A phenylalanine on a short helical stretch stood out in the binding site of the target, a PqqD family protein from Bacteroidaceae. Around it lay a polar loop and strands bearing isoleucine and methionine side chains. The binder was an antibody Fv.

Target sequence: MKIKNGFTLHQIGDEHIIMHNGTGNVDFSNIISLNPTATRLWQHVEGTDFNTDTLTDFLTENYEVDAKTAKRDAEQLIKNWLEAGIIE

Starting heavy and light sequences: VH: QVQLVQSGAEVKKPGASVKVSCKASGYNFLISAINWMRQAPGQGLEWMGWIFHPLDKSTYADKFQGRVTFTLDTSISTAYMELSRLRSDDTAVYYCARLNRRWLAFDYWGQGTLVTVSS VL: DVVMTQSPLSLPVTLGQPASISCRSSQSVLSDNGKNLLHWYLQKPGQSPQLLIYLASNRYSGVPDRFSGSGSGTDFTLKISRVEAEDVGVYYCMQSLNNRATFGQGTKLEIK

Predicted starting complex, target first:
């Protein structure tokens, strides 16, 4: 999996959002907010090919979370990003 | 808890400009689009356009292009609509509204601002 | 721009009877995500518009279940199963495809 071309992370005040920079027409439905953990995961995989294990390993290495919980959380995050249309 | 509070009624002469404010509270104003509508007396709703802070971008309905400008003061969570070269047919109630990004519908509206243009 | 056409424009209704309002768009308002970007608003006398129905058929929070929306593509209907006195006002359909909104002309509902 990889982040689709043109989707980038922006800090706006205290919030982090993902939006498409490049094409003129705004699609508000593709704009999502990221919490602090999701922001770190995005920064970790930006510009790379990744899978569920990439995110799971990051979570277990950087947070006090077991592998089963980390995998479930990673799977849910990937599902949300696929549904938002920002990864492929 | 979401509120949009607009500035008070205005009386203007033809050829003048008017600037209407819309103060947002109860949500993150910085990441939501503000849309502007108007409604002439006894008439329907008319969309004027939107402003969206994260892209530093505004879009205007063709009818108003060149006469309307949207701005923001992010420090006080306030959006502004300025309409120039006023005509008598610009007499209307002007509304701001928040775009809900999930539905692409206007879920919260300001109370409206009557602008009267008369000689 | 997408033209929205409502009918009727004036709708006198006997209290307790059903009401139906039609909205037709000049082109499909179905998004690439398969959502009908069609919404209904009520403007009660002297008030701002309020959202009733979003995405063709979903009731907004606090909207009574006597209100229902249906339709797809270009043809949409708002129904009120039993009109109450508080339902008086002007009803607007709105489409929001391509982040450019257009409203129908409005339907004025009155108790006769």
């Amino acid at each position: 999996m990889k982040i689709k071309n043109g989707f980038t992370l922006h800090q706006i005040g205290d919030e982090h959002i993902i939006m498409h920079n490049g094409t003129g027409n705004v699609d508000f439905s593709n704009i999502i907010s990221l919490n602090p953990t999701a922001t770190r995961l995005w920064q970790h995989v930006e510009g790379t090919d990744f899978n569920t294990d990439t995110l799971t390993d990051f979570l277990t290495e950087n947070y006090e979370v077991d592998a089963k919980t980390a995998k479930r959380d990673a799977e849910q995050l990937i599902k949300n990003w696929l549904e938002a249309g920002i990864i492929e | 808890q979401v509120q949009l509070v607009q500035s008070g009624a205005e009386v203007k002469k033809p050829g003048a400009s008017v600037k209407v404010s819309c103060k947002a509270s109860g949500y993150n104003f910085l990441i939501s689009a503000i849309n502007w509508m108007r409604q002439a007396p006894g008439q329907g709703l008319e969309w004027m356009g939107w402003i969206f802070h994260p892209l530093d971008k505004s879009t205007y309905a063709d009818k108003f292009q060149g006469r309307v400008t949207f701005t923001l003061d992010t420090s006080i969570s306030t959006a502004y609509m300025e309409l120039s070269r006023l005509r008598s047919d610009d007499t209307a109630v002007y509304y701001c509204a928040r775009l809900n990004r999930r539905w692409l519908a206007f879920d919260y509206w300001g109370q409206g601002t009557l602008v009267t243009v008369s000689s | 721009d997408v033209v929205m056409t409502q009918s009727p424009l004036s709708l006198p209704v006997t209290l307790g009877q059903p009401a139906s309002i039609s909205c037709r768009s000049s082109q499909s308002v179905l998004s690439d995500n398969g959502k009908n970007l069609l919404h209904w608003y009520l403007q009660k006398p002297g008030q701002s518009p309020q959202l009733l129905i979003y995405l063709a058929s979903n009731r907004y929070s606090g909207v009574p279940d006597r209100f229902s929306g249906s339709g797809s593509g270009t043809d949409f209907t708002l129904k009120i199963s039993r009109v109450e006195a508080e339902d008086v006002g002007v009803y607007y359909c709105m489409q929001s495809l391509n982040n450019r909104a257009t409203f129908g002309q409005g339907t004025k509902l009155e108790i006769k």

All structures and binding effects were computed with a model, and none was measured. Numbering is sequential along each chain, and binder residues are marked heavy or light.

## Trial 1: heavy F52→T

Heavy F52, in CDR-H2, rested against target F28 and I31. When F52→T was modeled, the complex was destabilized, and the starting design was kept. The threonine could not be placed reliably, but a small, polar side chain probably covered this hydrophobic patch less well than the ring.

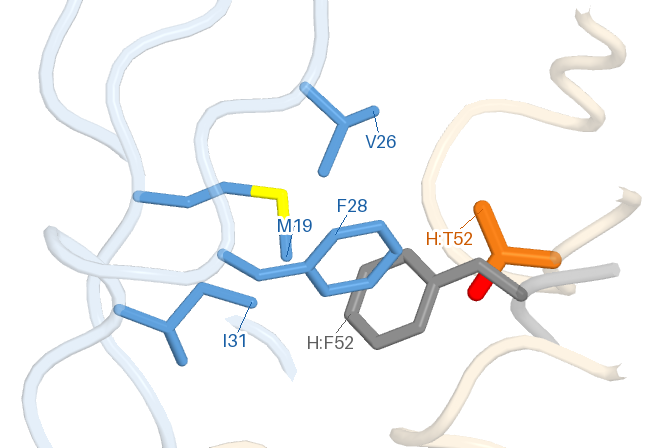
Heavy F52→T, with the old side chain in gray, the new one in orange, and target M19, V26, F28 and I31 in blue. Dashes in these pictures mark polar contacts in a single prediction; the text follows the consensus of the predictions, so the two can differ.

## Trial 2: heavy N28→L

Heavy N28, in CDR-H1, lay against E15 on a target strand. Following N28→L, the complex was predicted to be less stable, so the substitution was dropped. No dependable structure emerged, though a bulky, branched hydrocarbon may have sat poorly beside the glutamate.

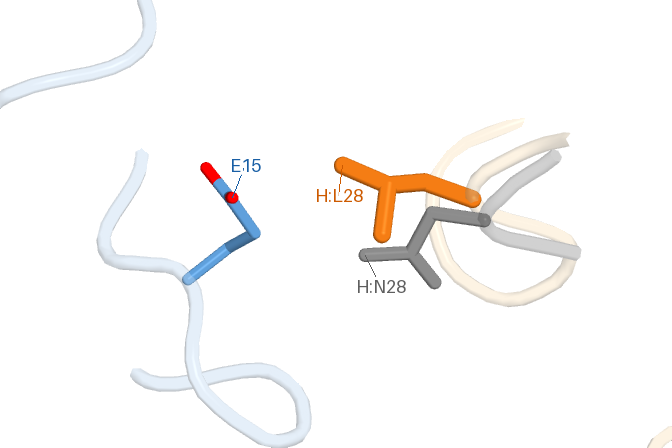
Heavy N28→L beside target E15.

## Trial 3: heavy F52→Y

This substitution added a hydroxyl to the ring that touched target F28 and I31. It weakened the predicted interaction, and the starting design remained the best so far. The modeled arrangement was uncertain. The hydroxyl may have lacked room, or a hydrogen-bond partner, among its nonpolar neighbors.

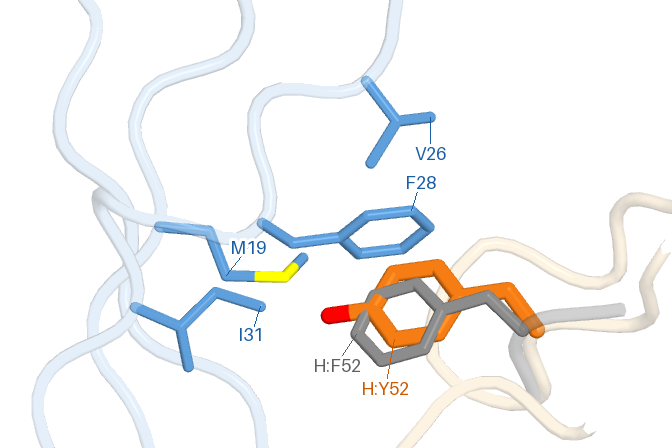
Heavy F52→Y with target M19, V26, F28 and I31.

## Trial 4: light N99→D

Light N99, in CDR-L3, hydrogen-bonded to the backbone of target V26 and leaned on target F28. Judged against the best design so far, N99→D conferred greatly improved predicted binding and was carried forward.

The aspartate kept both contacts and also packed against target N25 and V26, while heavy L104 gained contact with target S29. The target loop may have settled more snugly against the antibody, although these modest changes did not clearly explain so large a gain.

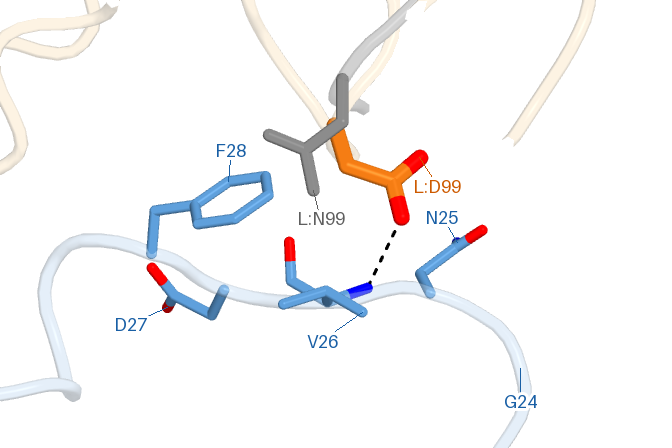
Light N99→D with target G24, N25, V26, D27 and F28.

## Trial 5: heavy F52→V

In the updated design, heavy F52 touched target M19 as well as F28 and I31. When F52→V was modeled, the complex was strongly destabilized, and phenylalanine stayed. The valine had no trustworthy placement. It preserved the nonpolar character but was probably too short to span the three target side chains.

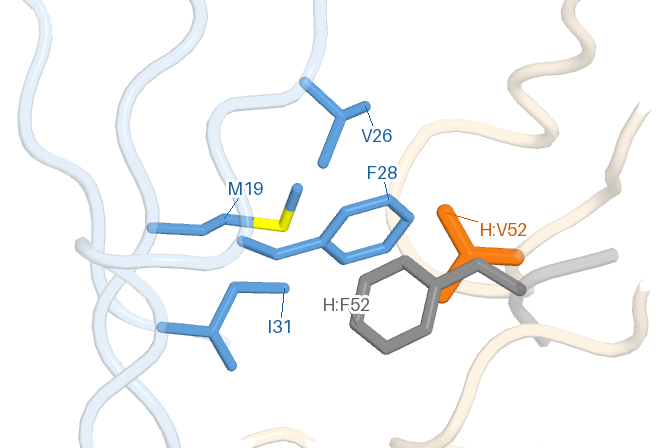
Heavy F52→V with target M19, V26, F28 and I31.

## Trial 6: heavy F52→W

Here a larger aromatic replaced the ring lying against target M19, F28 and I31. Following F52→W, the computed complex was far less stable, and the substitution was discarded. Its geometry was unresolved, but the indole may have crowded the site. With smaller, larger and more polar replacements all faring worse, the position appeared to favor the particular shape of phenylalanine.

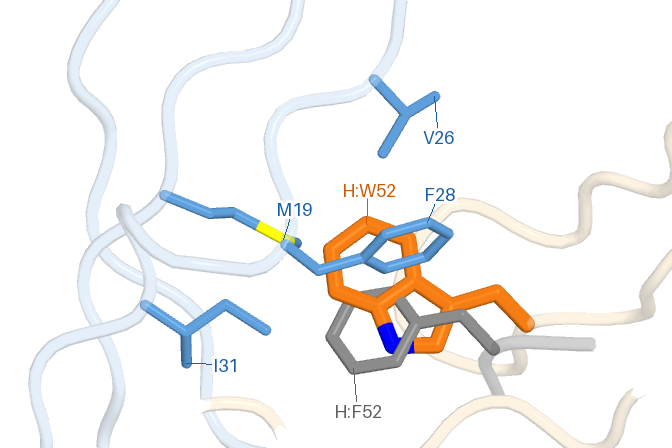
Heavy F52→W with target M19, V26, F28 and I31.

## Trial 7: light N33→K

Light N33, in CDR-L1, only grazed target S29 and E83. N33→K strengthened the predicted interaction and joined light N99→D in the best design so far.

The lysine hydrogen-bonded to the backbones of target S29 and A84, and to the S29 side chain. Its length probably let it bridge two helical segments that asparagine could scarcely reach. Next door, light D32 now sat near target D27, bringing two negative charges together.

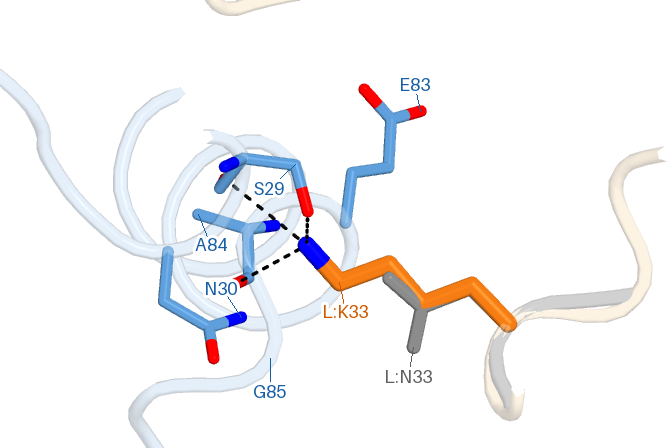
Light N33→K with target S29, N30, E83, A84 and G85.

## Trial 8: heavy W50→M

Heavy W50, in CDR-H2, pressed against target V26 and F28. Compared with the best design so far, W50→M sharply diminished predicted binding and was not kept. The model gave no reliable view of the new contacts. A thin, flexible methionine was probably a poor substitute for the broad, rigid face of the indole.

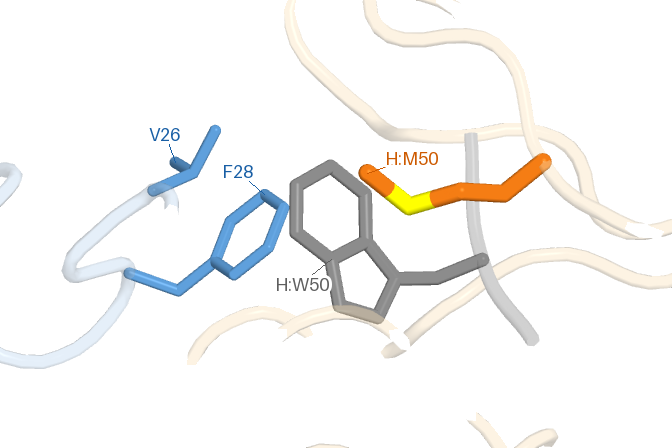
Heavy W50→M beside target V26 and F28.

## Trial 9: light D99→I

Light D99 touched target N25, V26 and F28 and hydrogen-bonded to the V26 backbone. When D99→I was modeled, the complex was greatly destabilized, so aspartate was retained. Isoleucine kept only the contact with target F28. The lost hydrogen bond, together with nonpolar bulk beside the loop backbone, was a likely cause.

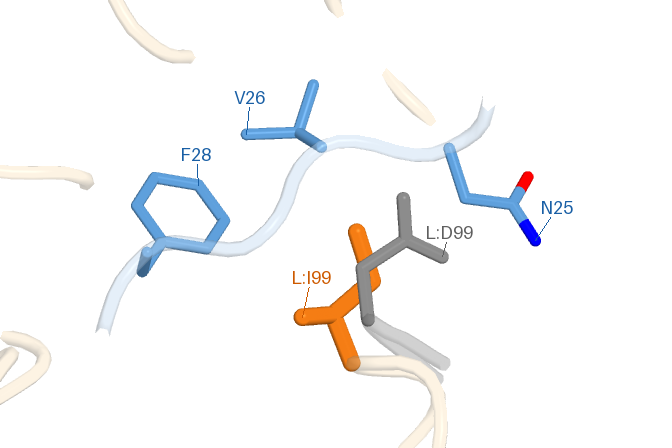
Light D99→I with target N25, V26 and F28.

## Trial 10: light D99→S

The same aspartate, set against target N25, V26 and F28, was next shortened to serine. Following D99→S, the predicted complex was about equally stable, and aspartate stayed in place.

Serine held the hydrogen bond to the target V26 backbone and the contact with F28, suggesting that neither the negative charge nor the extra packing was essential. The original asparagine had made the same two contacts, however, so its poorer showing remained unexplained.

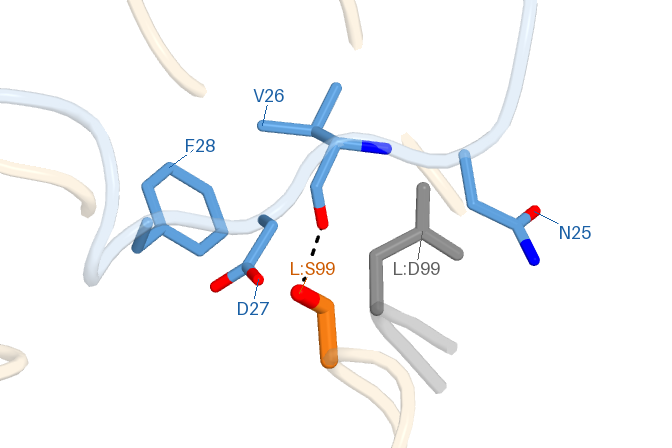
Light D99→S with target N25, V26, D27 and F28.

## Trial 11: heavy N28→D

By this stage, heavy N28 both touched target E15 and hydrogen-bonded to it. N28→D left the predicted interaction essentially alone and was not adopted. Aspartate still lay against the glutamate but traded the hydrogen bond for a pairing of like charges. This tolerance suggested that the bond contributed little, perhaps because water could compete for it.

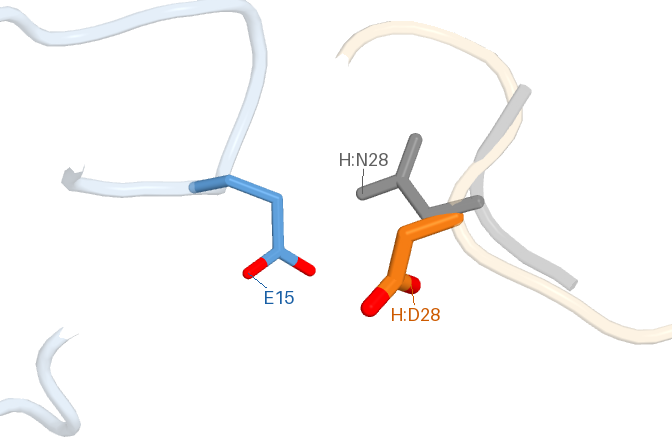
Heavy N28→D beside target E15.

## Trial 12: heavy H53→N

Heavy H53, in CDR-H2, made only glancing contact with target I12. Judged against the best design so far, H53→N conferred diminished predicted binding, and histidine was kept. Asparagine brushed the same residue just as lightly, so the contacts did not account for the loss. The histidine may have helped to shape its own loop.

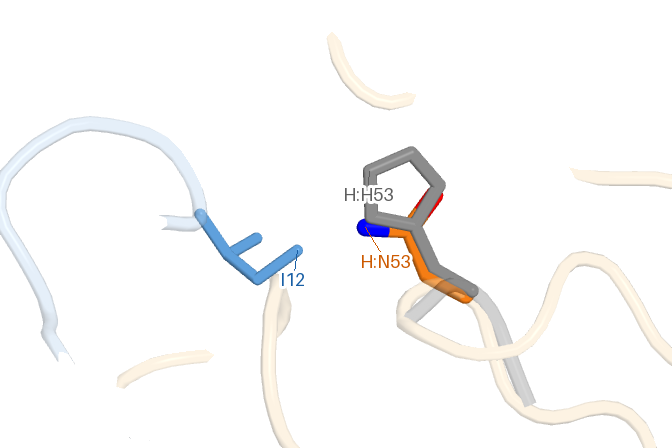
Heavy H53→N near target I12.

## Trial 13: light D32→E

Light D32, in CDR-L1, sat close to the similarly charged target D27. When D32→E was modeled, the stability of the complex was largely unaffected, and the design stayed as it was. Glutamate made no consistent contact with the target. Separating the charges brought no evident benefit, so their repulsion was probably mild.

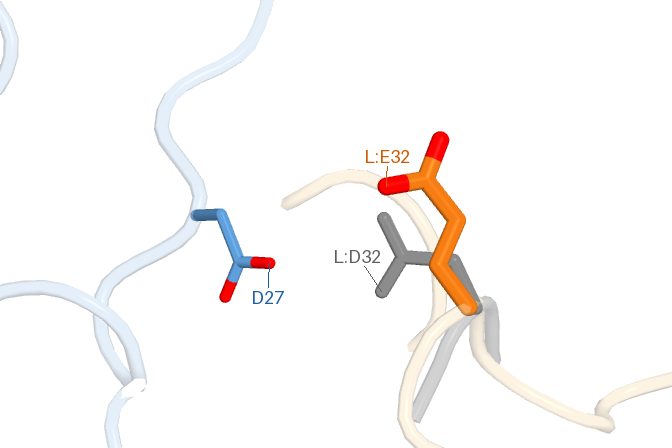
Light D32→E with target D27.

## Trial 14: light N98→H

Light N98, in CDR-L3, skimmed target N25. Following N98→H, the computed complex was about as stable as before, and asparagine was retained. Histidine made faint contact with target N25 and V26, probably too little to matter.

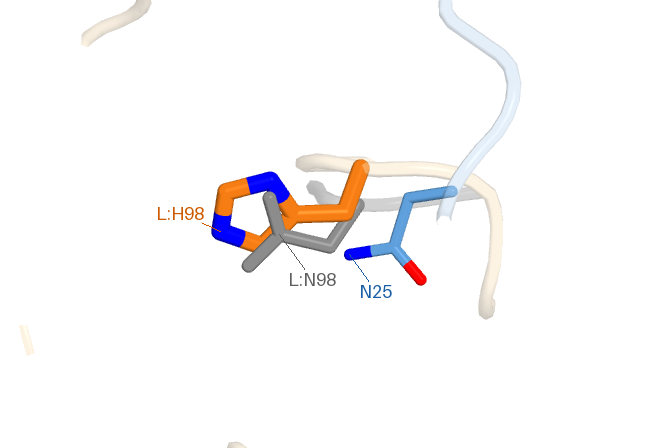
Light N98→H near target N25.

## Trial 15: heavy N28→P

Proline replaced the asparagine that lay against target E15 and hydrogen-bonded to it. N28→P strengthened the predicted interaction and was carried forward.

The proline touched target E15 without the hydrogen bond, and heavy L30 regained a contact with target I12 that it had made in the starting design. Since neither leucine nor aspartate had helped here, the benefit may have come from proline restricting the CDR-H1 backbone to a suitable shape.

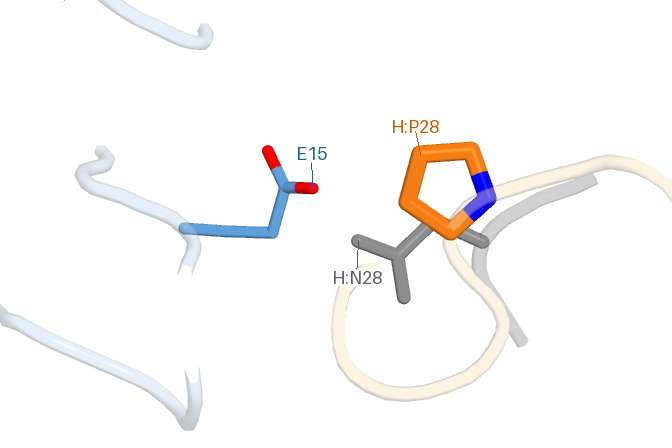
Heavy N28→P beside target E15.

## The final design

The best design overall combined heavy N28→P + light N33→K + light N99→D. Its interface was modeled with confidence, and its predicted binding was far better than that of the start.

Final heavy and light sequences: VH: QVQLVQSGAEVKKPGASVKVSCKASGYPFLISAINWMRQAPGQGLEWMGWIFHPLDKSTYADKFQGRVTFTLDTSISTAYMELSRLRSDDTAVYYCARLNRRWLAFDYWGQGTLVTVSS VL: DVVMTQSPLSLPVTLGQPASISCRSSQSVLSDKGKNLLHWYLQKPGQSPQLLIYLASNRYSGVPDRFSGSGSGTDFTLKISRVEAEDVGVYYCMQSLNDRATFGQGTKLEIK

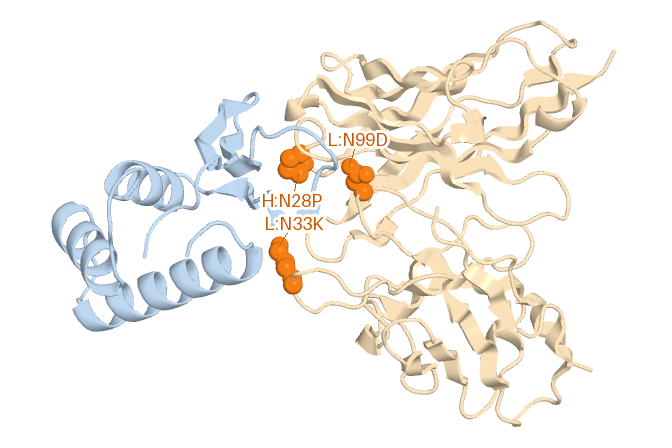
The whole final complex, with the target in pale blue, the binder in pale orange, and side chains that differ from the start as orange spheres.

## What this target wanted from a binder

The predictions favored a hydrophobic enclosure for target F28, built around tryptophan at heavy 50 and phenylalanine at heavy 52. Heavy A33, L99, R101 and L104 also touched that target ring, while heavy L30, I31, P54 and L55 covered the strand patch of target I12, I17 and M19. None of these supporting positions was varied.

Around this core, the model preferred a small polar residue, aspartate or serine, at light 99 to bond with the target V26 backbone. It also favored the long reach of lysine at light 33, toward target S29 and A84, and proline at heavy 28. Light 32 and 98 each tolerated the one substitution tried.

The changes predicted to be worth avoiding were threonine, valine, tyrosine or tryptophan at heavy 52, methionine at heavy 50, asparagine at heavy 53, leucine at heavy 28 and isoleucine at light 99.